# Binder substitutions against a DUF4124 domain-containing protein

The target was a DUF4124 domain-containing protein from Betaproteobacteria.

Target sequence: MSATRWLLCTALIATGLSAAAQTTTPWKWRDKAGQVHISDLPPPRDIAEKDILQRPMVIQRQVAAQAAASAPSAPASGAKADPELEARRQRVRQEQEARAKVEDAAQAAVRAENCKRAQSYLRTLEDGRPQFRYTEKGEREVLDDQQRHAEMQRARQTIASDCR

Starting minibinder: SREELRRLLEDALAEFLRENPGRRHIIIREDPDRDEIIIPVRRRGRLVVMVINLNGGEMSMYYHGPGRPPSPFRRLFRRVARIFRRWRRRQ

Folding the sequences together gives this model.
């Protein structure tokens, strides 16, 4: 009796533990400038261990709470011409058409917003006033002339694609 | 204290990373000359930079991309703004 219980418990635990993507905490570290980094990737090798503020830890209990208990039984297939099946297929087509119309309207709204922002941005760049931007590192950067022209070209490309 | 604000921001950003998996890297930059906290966030090729002006008590979001900032960025900005407002009231 005891040996059978061990095998069943082991199989259930192994299945449950392997089934889910577990969440982990991200890396945290401080660089030499004192800035805190939060990343899915480990720190560069030049970061001292004392500057590593947090290492990934597994948050296992969330996965156990989300385990799906059942696979539904496969329905019997009735592939012959069935009026109820045809009505269901028509409803699915109508729902897909309605979804497509909503998606088209949403995409048009995105394009219209892109168009307006690109036109406004291009006018700002054409005014000739100094422009600055924050880099990926959070530093201020004043656009030089080449960068300004590159941004104008990008704005014009967005206008050509989205102001239709 | 400012250290407390930093910890609250770190927790919100860590939660954002867990909610939005991928190869992401978030830097919390402080600019003592301007009394600002600057948080660049990249997701799916989009960059948003959140700036907290501690002196004026203002928050800004800079987005350089098509359309409005995607909803994960907007949700993050609202959460950070709530944290900053609560922290500011205790000062």
């Amino acid at each position: 009796m005891s040996a059978t219980r061990w095998l069943l418990c082991t199989a259930l635990i192994a299945t449950g533990l392997s089934a889910a993507a577990q969440t982990t905490t991200p890396w945290k570290w401080r660089d030499k400038a004192g800035q805190v980094h939060i990343s899915d990737l480990p720190p560069p090798r030049d970061i001292a261990e004392k500057d590593i503020l947090q290492r990934p830890m597994v948050i296992q209990r969330q996965v156990a709470a989300q385990a799906a208990a059942s696979a539904p039984s496969a329905p019997a297939s009735g592939a012959k011409a069935d009026p109820e099946l045809e009505a269901r297929r028509q409803r699915v087509r109508q729902e897909q058409e309605a979804r497509a119309k909503v998606e088209d309207a949403a995409q048009a709204a995105v394009r219209a917003e892109n168009c307006k922002r690109a036109q406004s941005y291009l006018r700002t760049l054409e005014d000739g006033r100094p422009q600055f931007r924050y880099t990926e590192k959070g530093e201020r950067e004043v656009l030089d002339d080449q960068q300004r022209h590159a941004e104008m070209q990008r704005a014009r490309q967005t206008i050509a694609s989205d102001c239709r | 204290s400012r250290e407390e604000l930093r910890r609250l921001l770190e927790d919100a950003l860590a939660e954002f990373l867990r909610e939005n998996p991928g190869r992401r890297h978030i830097i919390i930059r402080e600019d003592p000359d301007r009394d600002e906290i600057i948080i660049p966030v990249r997701r799916r090729g989009r960059l948003v930079v959140m700036v907290i002006n501690l002196n004026g008590g203002e928050m800004s979001m800079y987005y350089h991309g098509p359309g409005r900032p995607p909803s994960p960025f907007r949700r993050l900005f609202r959460r950070v703004a709530r944290i900053f407002r609560r922290w500011r009231r205790r000062q």

All structures and binding outcomes were predicted computationally, not measured by experiment.

## R to K at position 68

Replacing the binder's loop residue R68 with K left predicted affinity essentially unchanged. The positive charge was preserved, and neither version could be placed reliably on the target. The starting design remained the baseline.

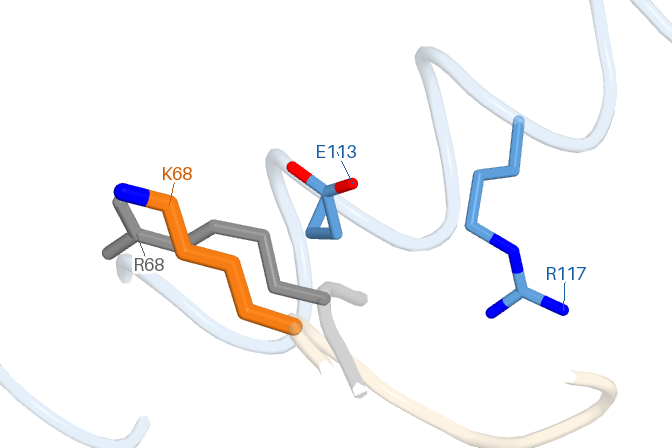
R to K at position 68, with the old side chain gray, the new one orange, and target E113 and R117 blue. Dashes in these pictures mark polar contacts in a single prediction; some don't hold up in repeat predictions, and the text doesn't count them.

## R to E at position 29

Changing R29 to E in the first strand gave a poorer predicted binder, which was set aside. Neither design had a dependable pose, so contacts could not explain the cost of reversing this charge.

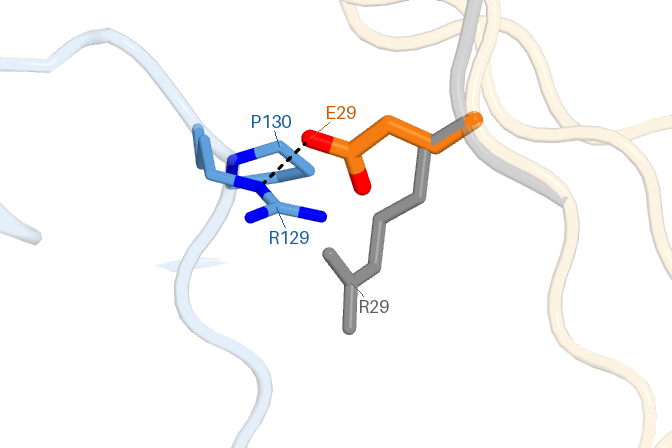
R to E at position 29 near target R129 and P130, with the old binder overlaid on the new pose.

## A to E at position 14

Predicted affinity increased when A14, in the first helix, became E. A defined pose emerged, in which E14 lay against target P26 and K28 and formed a salt bridge with the latter. The longer, acidic side chain probably supplied an anchor that alanine could not. This mutant became the baseline.

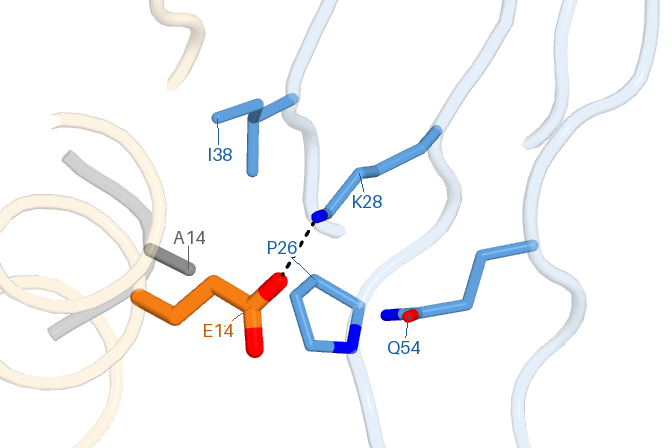
A to E at position 14, with target P26, K28, I38 and Q54.

## I to Q at position 28

Substituting Q for I28 in the first strand increased predicted affinity greatly, and the substitution was kept. Both residues made a backbone hydrogen bond with target V36, but the pose shifted. Binder E10 now touched target V36, binder R34 reached target A150, and binder E36 formed a salt bridge with target R154, while binder R29 left target G138 and E139. The benefit may have come from this repositioning, since glutamine itself added no contact.

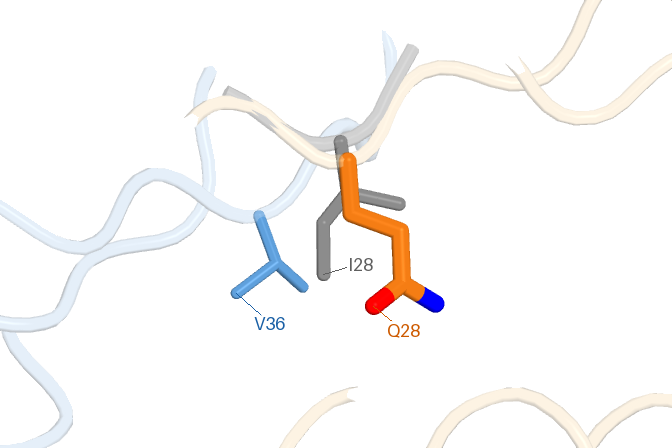
I to Q at position 28 beside target V36, with the old binder overlaid on the new pose.

## R to W at position 18, R to L at position 23, I to V at position 27

Together, W18, L23 and V27 made a far poorer predicted binder with no reliable pose. In the baseline, helical R18 had no persistent contact, loop residue R23 grazed target D40, L41 and A106, and strand residue I27 rested on target H37. Lost positive charge or reduced packing could have mattered, but the effects were inseparable.

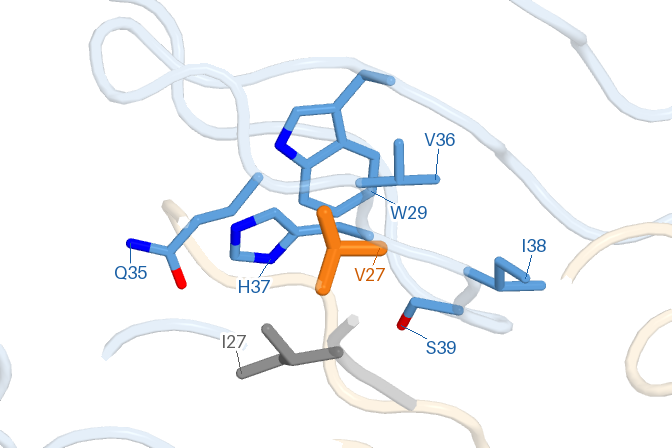
I to V at position 27, overlaid on the baseline pose, with target W29 and Q35 through S39.

## R to W at position 78

With W replacing R78 in the second helix, predicted affinity decreased sharply. R78 had made no lasting target contact, yet the mutant could not be positioned with confidence. The contacts offered no explanation.

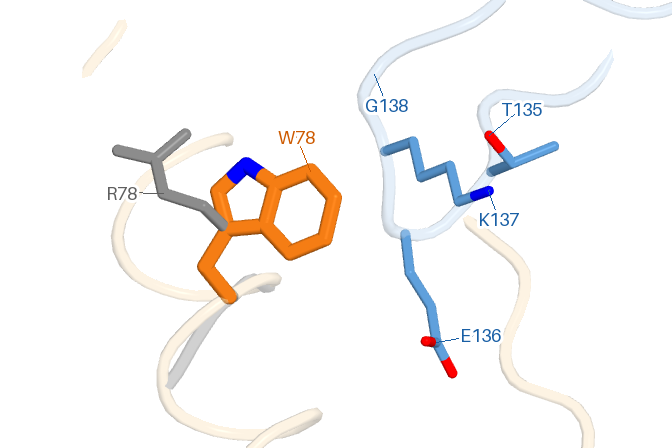
R to W at position 78, overlaid on the baseline pose, with target T135 through G138.

## M to F at position 61

Exchanging M61 for F in the fourth strand produced a much poorer predicted binder. Both residues packed against target Y134 and hydrogen-bonded to its backbone, and binder I26 even gained contact with target I38. The rigid ring may have fitted less well than flexible methionine, although the contacts did not show this.

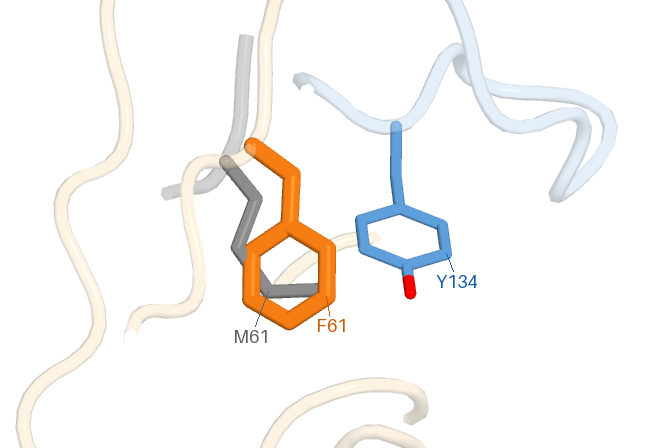
M to F at position 61, with target Y134.

## E to Q at position 36

Predicted affinity held about level when E36, in the second strand, became Q, so the baseline stood. Its salt bridge to target R154 disappeared, as did packing of binder R34 and V51 on target A150 and R154, respectively. A new hydrogen bond from binder H64 to target E151 may have compensated.

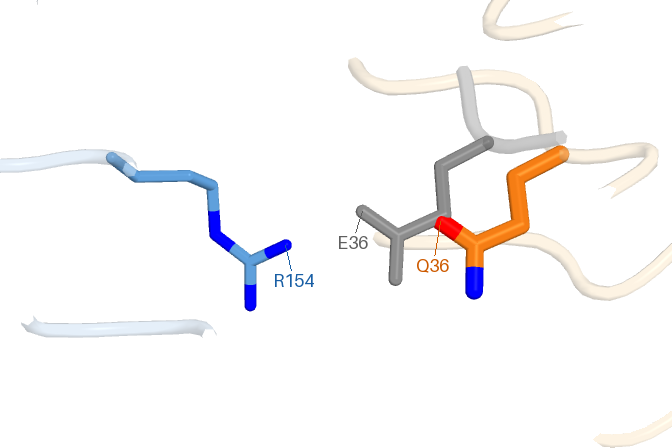
E to Q at position 36, with target R154.

## I to W at position 26, L to W at position 47, E to N at position 58

Introducing W26, W47 and N58 into the strands decreased predicted affinity substantially. The binder adopted a different pose, with W47 against target D127 through P130, whereas L47 had only brushed target R117. Position 26 lost its backbone hydrogen bond to target I38, and position 58 its salt bridge to target R133. The new aromatic packing apparently could not replace the original arrangement.

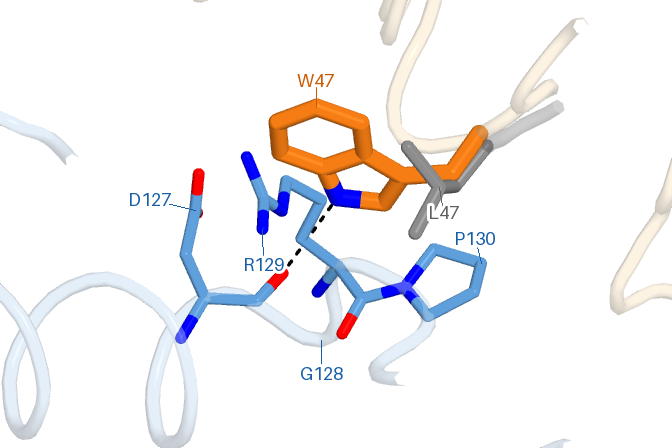
L to W at position 47 with target D127 through P130, the old binder overlaid on the new pose.

## A to S at position 81

The mutant with S for A81 in the second helix was a far poorer predicted binder. Alanine had sat against target E136; with serine, the pose became uncertain. A hydroxyl may have suited that spot badly, or serine may have weakened the helix.

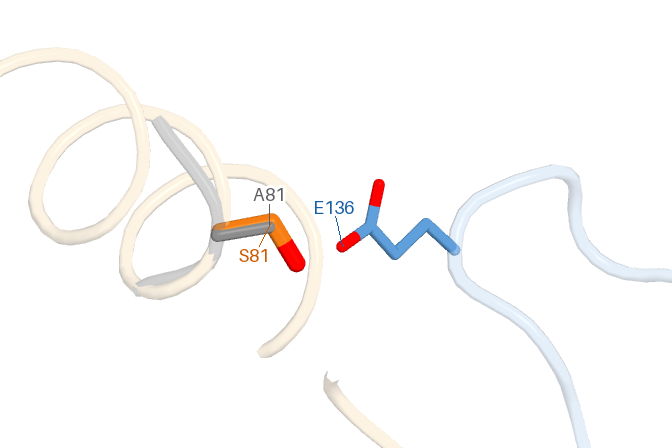
A to S at position 81, overlaid on the baseline pose, with target E136.

## R to Q at position 18

Changing R18 to Q in the first helix caused a large decrease in predicted affinity. No trustworthy pose remained, although R18 had lacked a consistent target partner. An indirect effect on the helix or overall charge was possible, but the contacts did not establish one.

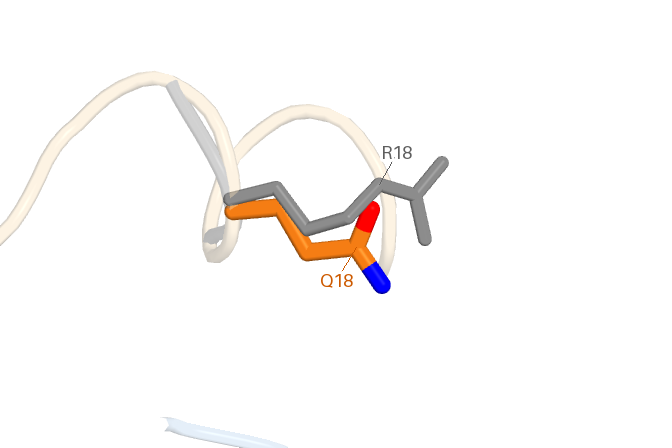
R to Q at position 18, overlaid on the baseline pose, with no target residue near enough to draw.

## G to N at position 22

Predicted affinity decreased steeply with N in place of loop residue G22. Glycine had lightly touched target D40, whereas asparagine skimmed target A21 in a shifted pose. Binder R42 also lost its hydrogen bond to target N114 and its proximity to the like-charged target R117. The loop may have needed glycine's backbone freedom.

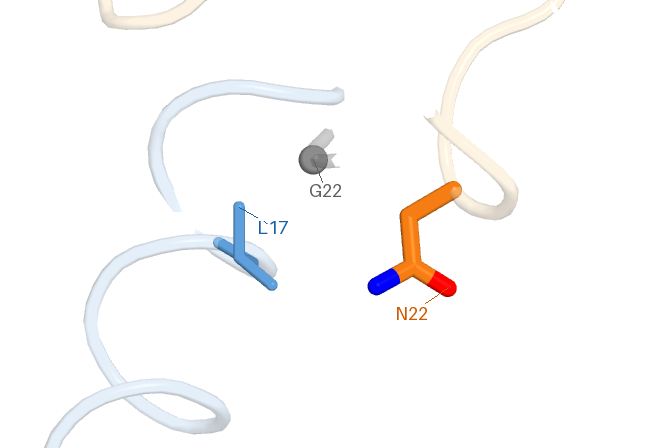
G to N at position 22 with target L17, the old binder overlaid on the new pose.

## E to F at position 10, I to T at position 26, V to E at position 51

A much poorer predicted binder resulted from combining F10, T26 and E51, and its placement was unresolved. Previously, helical E10 had formed a salt bridge with target K28 and touched target V36. In the strands, I26 had paired with the backbone of target I38, and V51 had leaned on target R154. Losing the salt bridge was one plausible cause, though no substitution was tested alone.

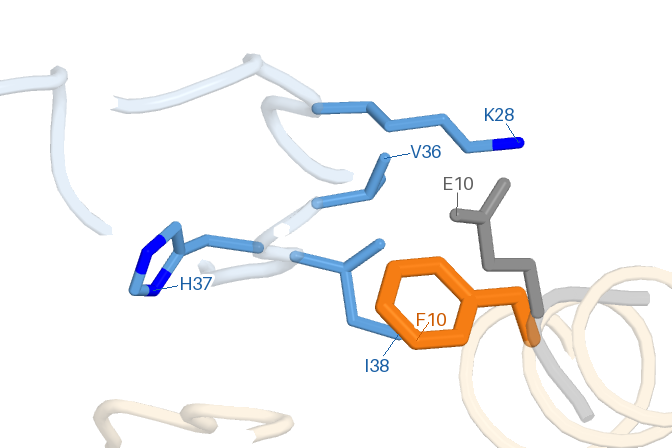
E to F at position 10, with target K28, V36, H37 and I38.

## R to M at position 24, R to E at position 29, M to L at position 59

The combination of M24, E29 and L59 increased predicted affinity and became the baseline. In the loop, M24 gave up arginine's salt bridge to target D40 but retained backbone hydrogen bonds with target S39 and D40. E29 packed against target Q35, as arginine had. In the fourth strand, L59 made a backbone hydrogen bond with target E136, where methionine had only packed.

Binder L17 gained contact with target S39, and the backbones of binder G22 and R23 bonded to target D40. Binder H25 lost its hydrogen bond to target S39, and binder R34 and E36 lost their links to target A150 and R154. Better backbone bonding may have outweighed these losses, but no single substitution could be credited. E29 had been unfavorable alone in the starting design, so either context mattered or its companions offset it.

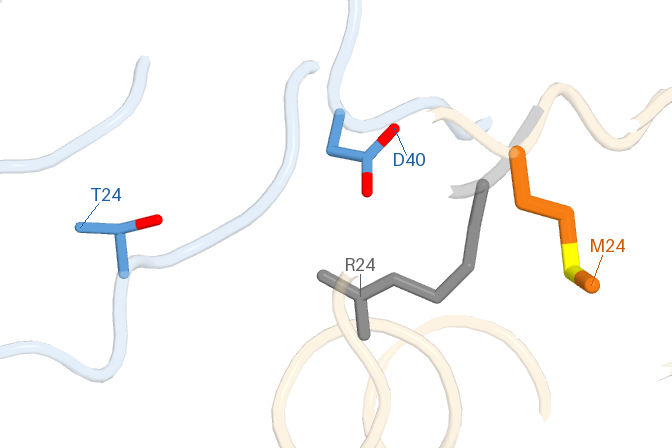
R to M at position 24, with target T24 and D40.

## S to R at position 60

Putting R in place of S60 in the fourth strand decreased predicted affinity markedly. Serine had hydrogen-bonded to target R133, and the mutant had no credible pose. A bulky positive side chain probably crowded or repelled that arginine.

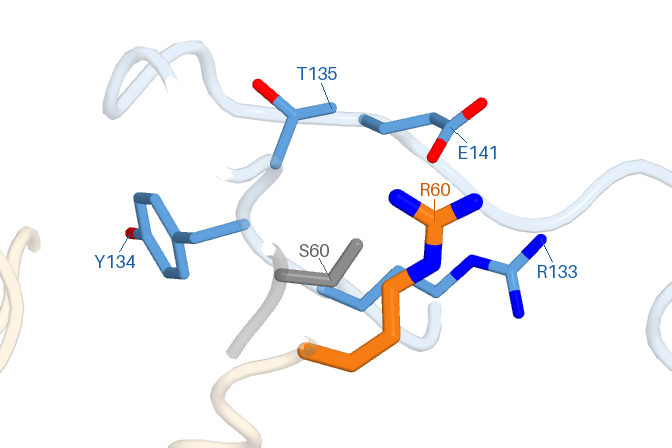
S to R at position 60, with target R133, Y134, T135 and E141.

## L to F at position 17, R to M at position 18, G to L at position 57

The mutant carrying F17, M18 and L57 was a comparable predicted binder and was not adopted. In the first helix, F17 kept leucine's contacts with target P26, I38 and S39 and added D40. M18 traded arginine's packing on target T23 for glancing contacts with target T24, P26 and I59, while strand position 57 still had no regular partner. Binder H25 regained its bond to target S39, but binder L13 left target I38, and binder G22 and R23 lost their backbone bonds to target D40. Gains and losses may have cancelled.

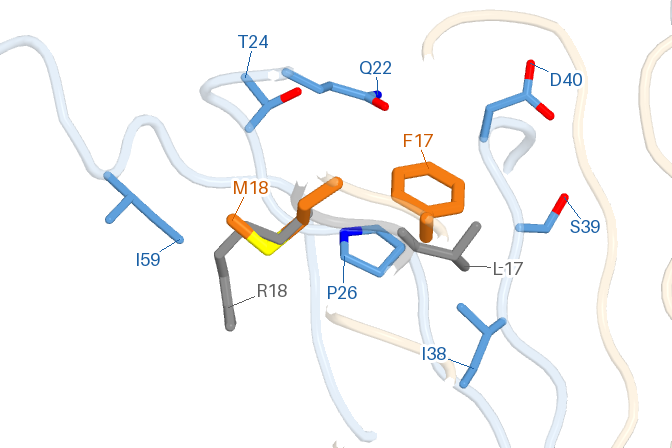
L to F at position 17 and R to M at position 18, with target residues including T24, P26, I38, S39 and D40.

## L to Q at position 59, M to D at position 61, H to V at position 64

With Q59, D61 and V64 together, predicted affinity decreased greatly, and no dependable pose survived. Strand residues L59 and M61 had paired with the backbones of target E136 and Y134, with M61 also packing on that tyrosine. Loop residue H64 had touched target Y121 and hydrogen-bonded to target E151. The polar replacements may have disrupted the strand, and valine's side chain could not supply histidine's hydrogen bond.

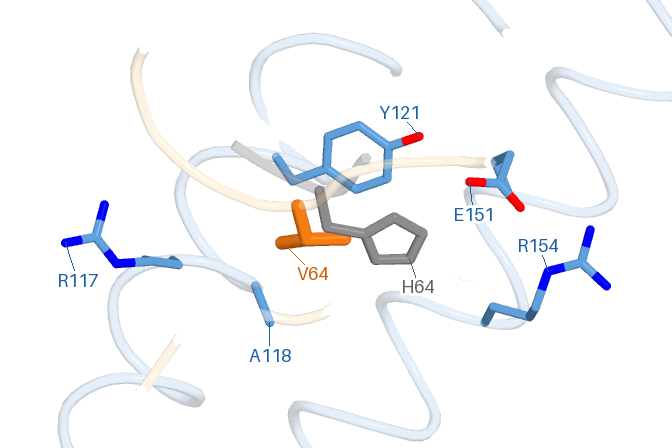
H to V at position 64, overlaid on the baseline pose, with target R117, A118, Y121, E151 and R154.

## The final design and what the predictions favored

The best design carried A to E at position 14, R to M at position 24, I to Q at position 28, R to E at position 29 and M to L at position 59. It was a far better predicted binder than the start, with a confidently modelled interface.

Final sequence: SREELRRLLEDALEEFLRENPGRMHIIQEEDPDRDEIIIPVRRRGRLVVMVINLNGGELSMYYHGPGRPPSPFRRLFRRVARIFRRWRRRQ

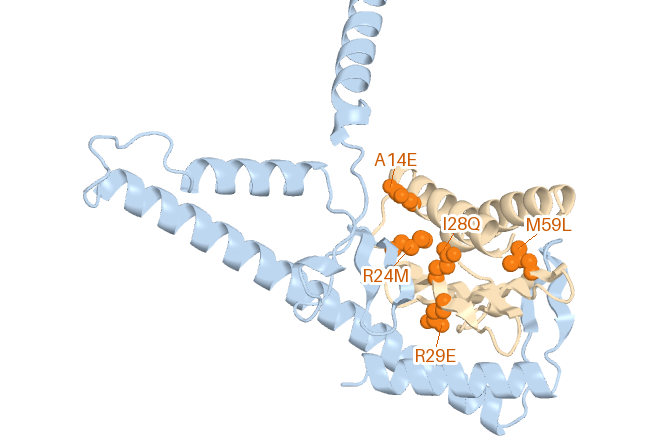
The final complex, with the target pale blue, the binder pale orange, and side chains that differ from the start as orange spheres.

The predictions favored backbone pairing along two target segments: binder M24, I26 and Q28 with target D40, I38 and V36, and binder L59 and M61 with target E136 and Y134. Around the first, they favored glutamine over isoleucine at position 28, acidic side chains at 10 and 14 facing target K28, and hydrophobic ones at 13 and 17 against target I38. Around the second, the preferred model placed small, polar S60 by target R133, flexible M61 and aromatic F77 on target Y134, and basic R85 and R88 by target E136. Binder H64 linked target Y121 and E151, whereas binder E36's salt bridge appeared dispensable.

The predictions argued against F at binder position 61, R at 60, N at 22 and S at 81. They also disfavored Q at 18 and W at 78, so a lack of steady target contacts did not make a residue safe to replace.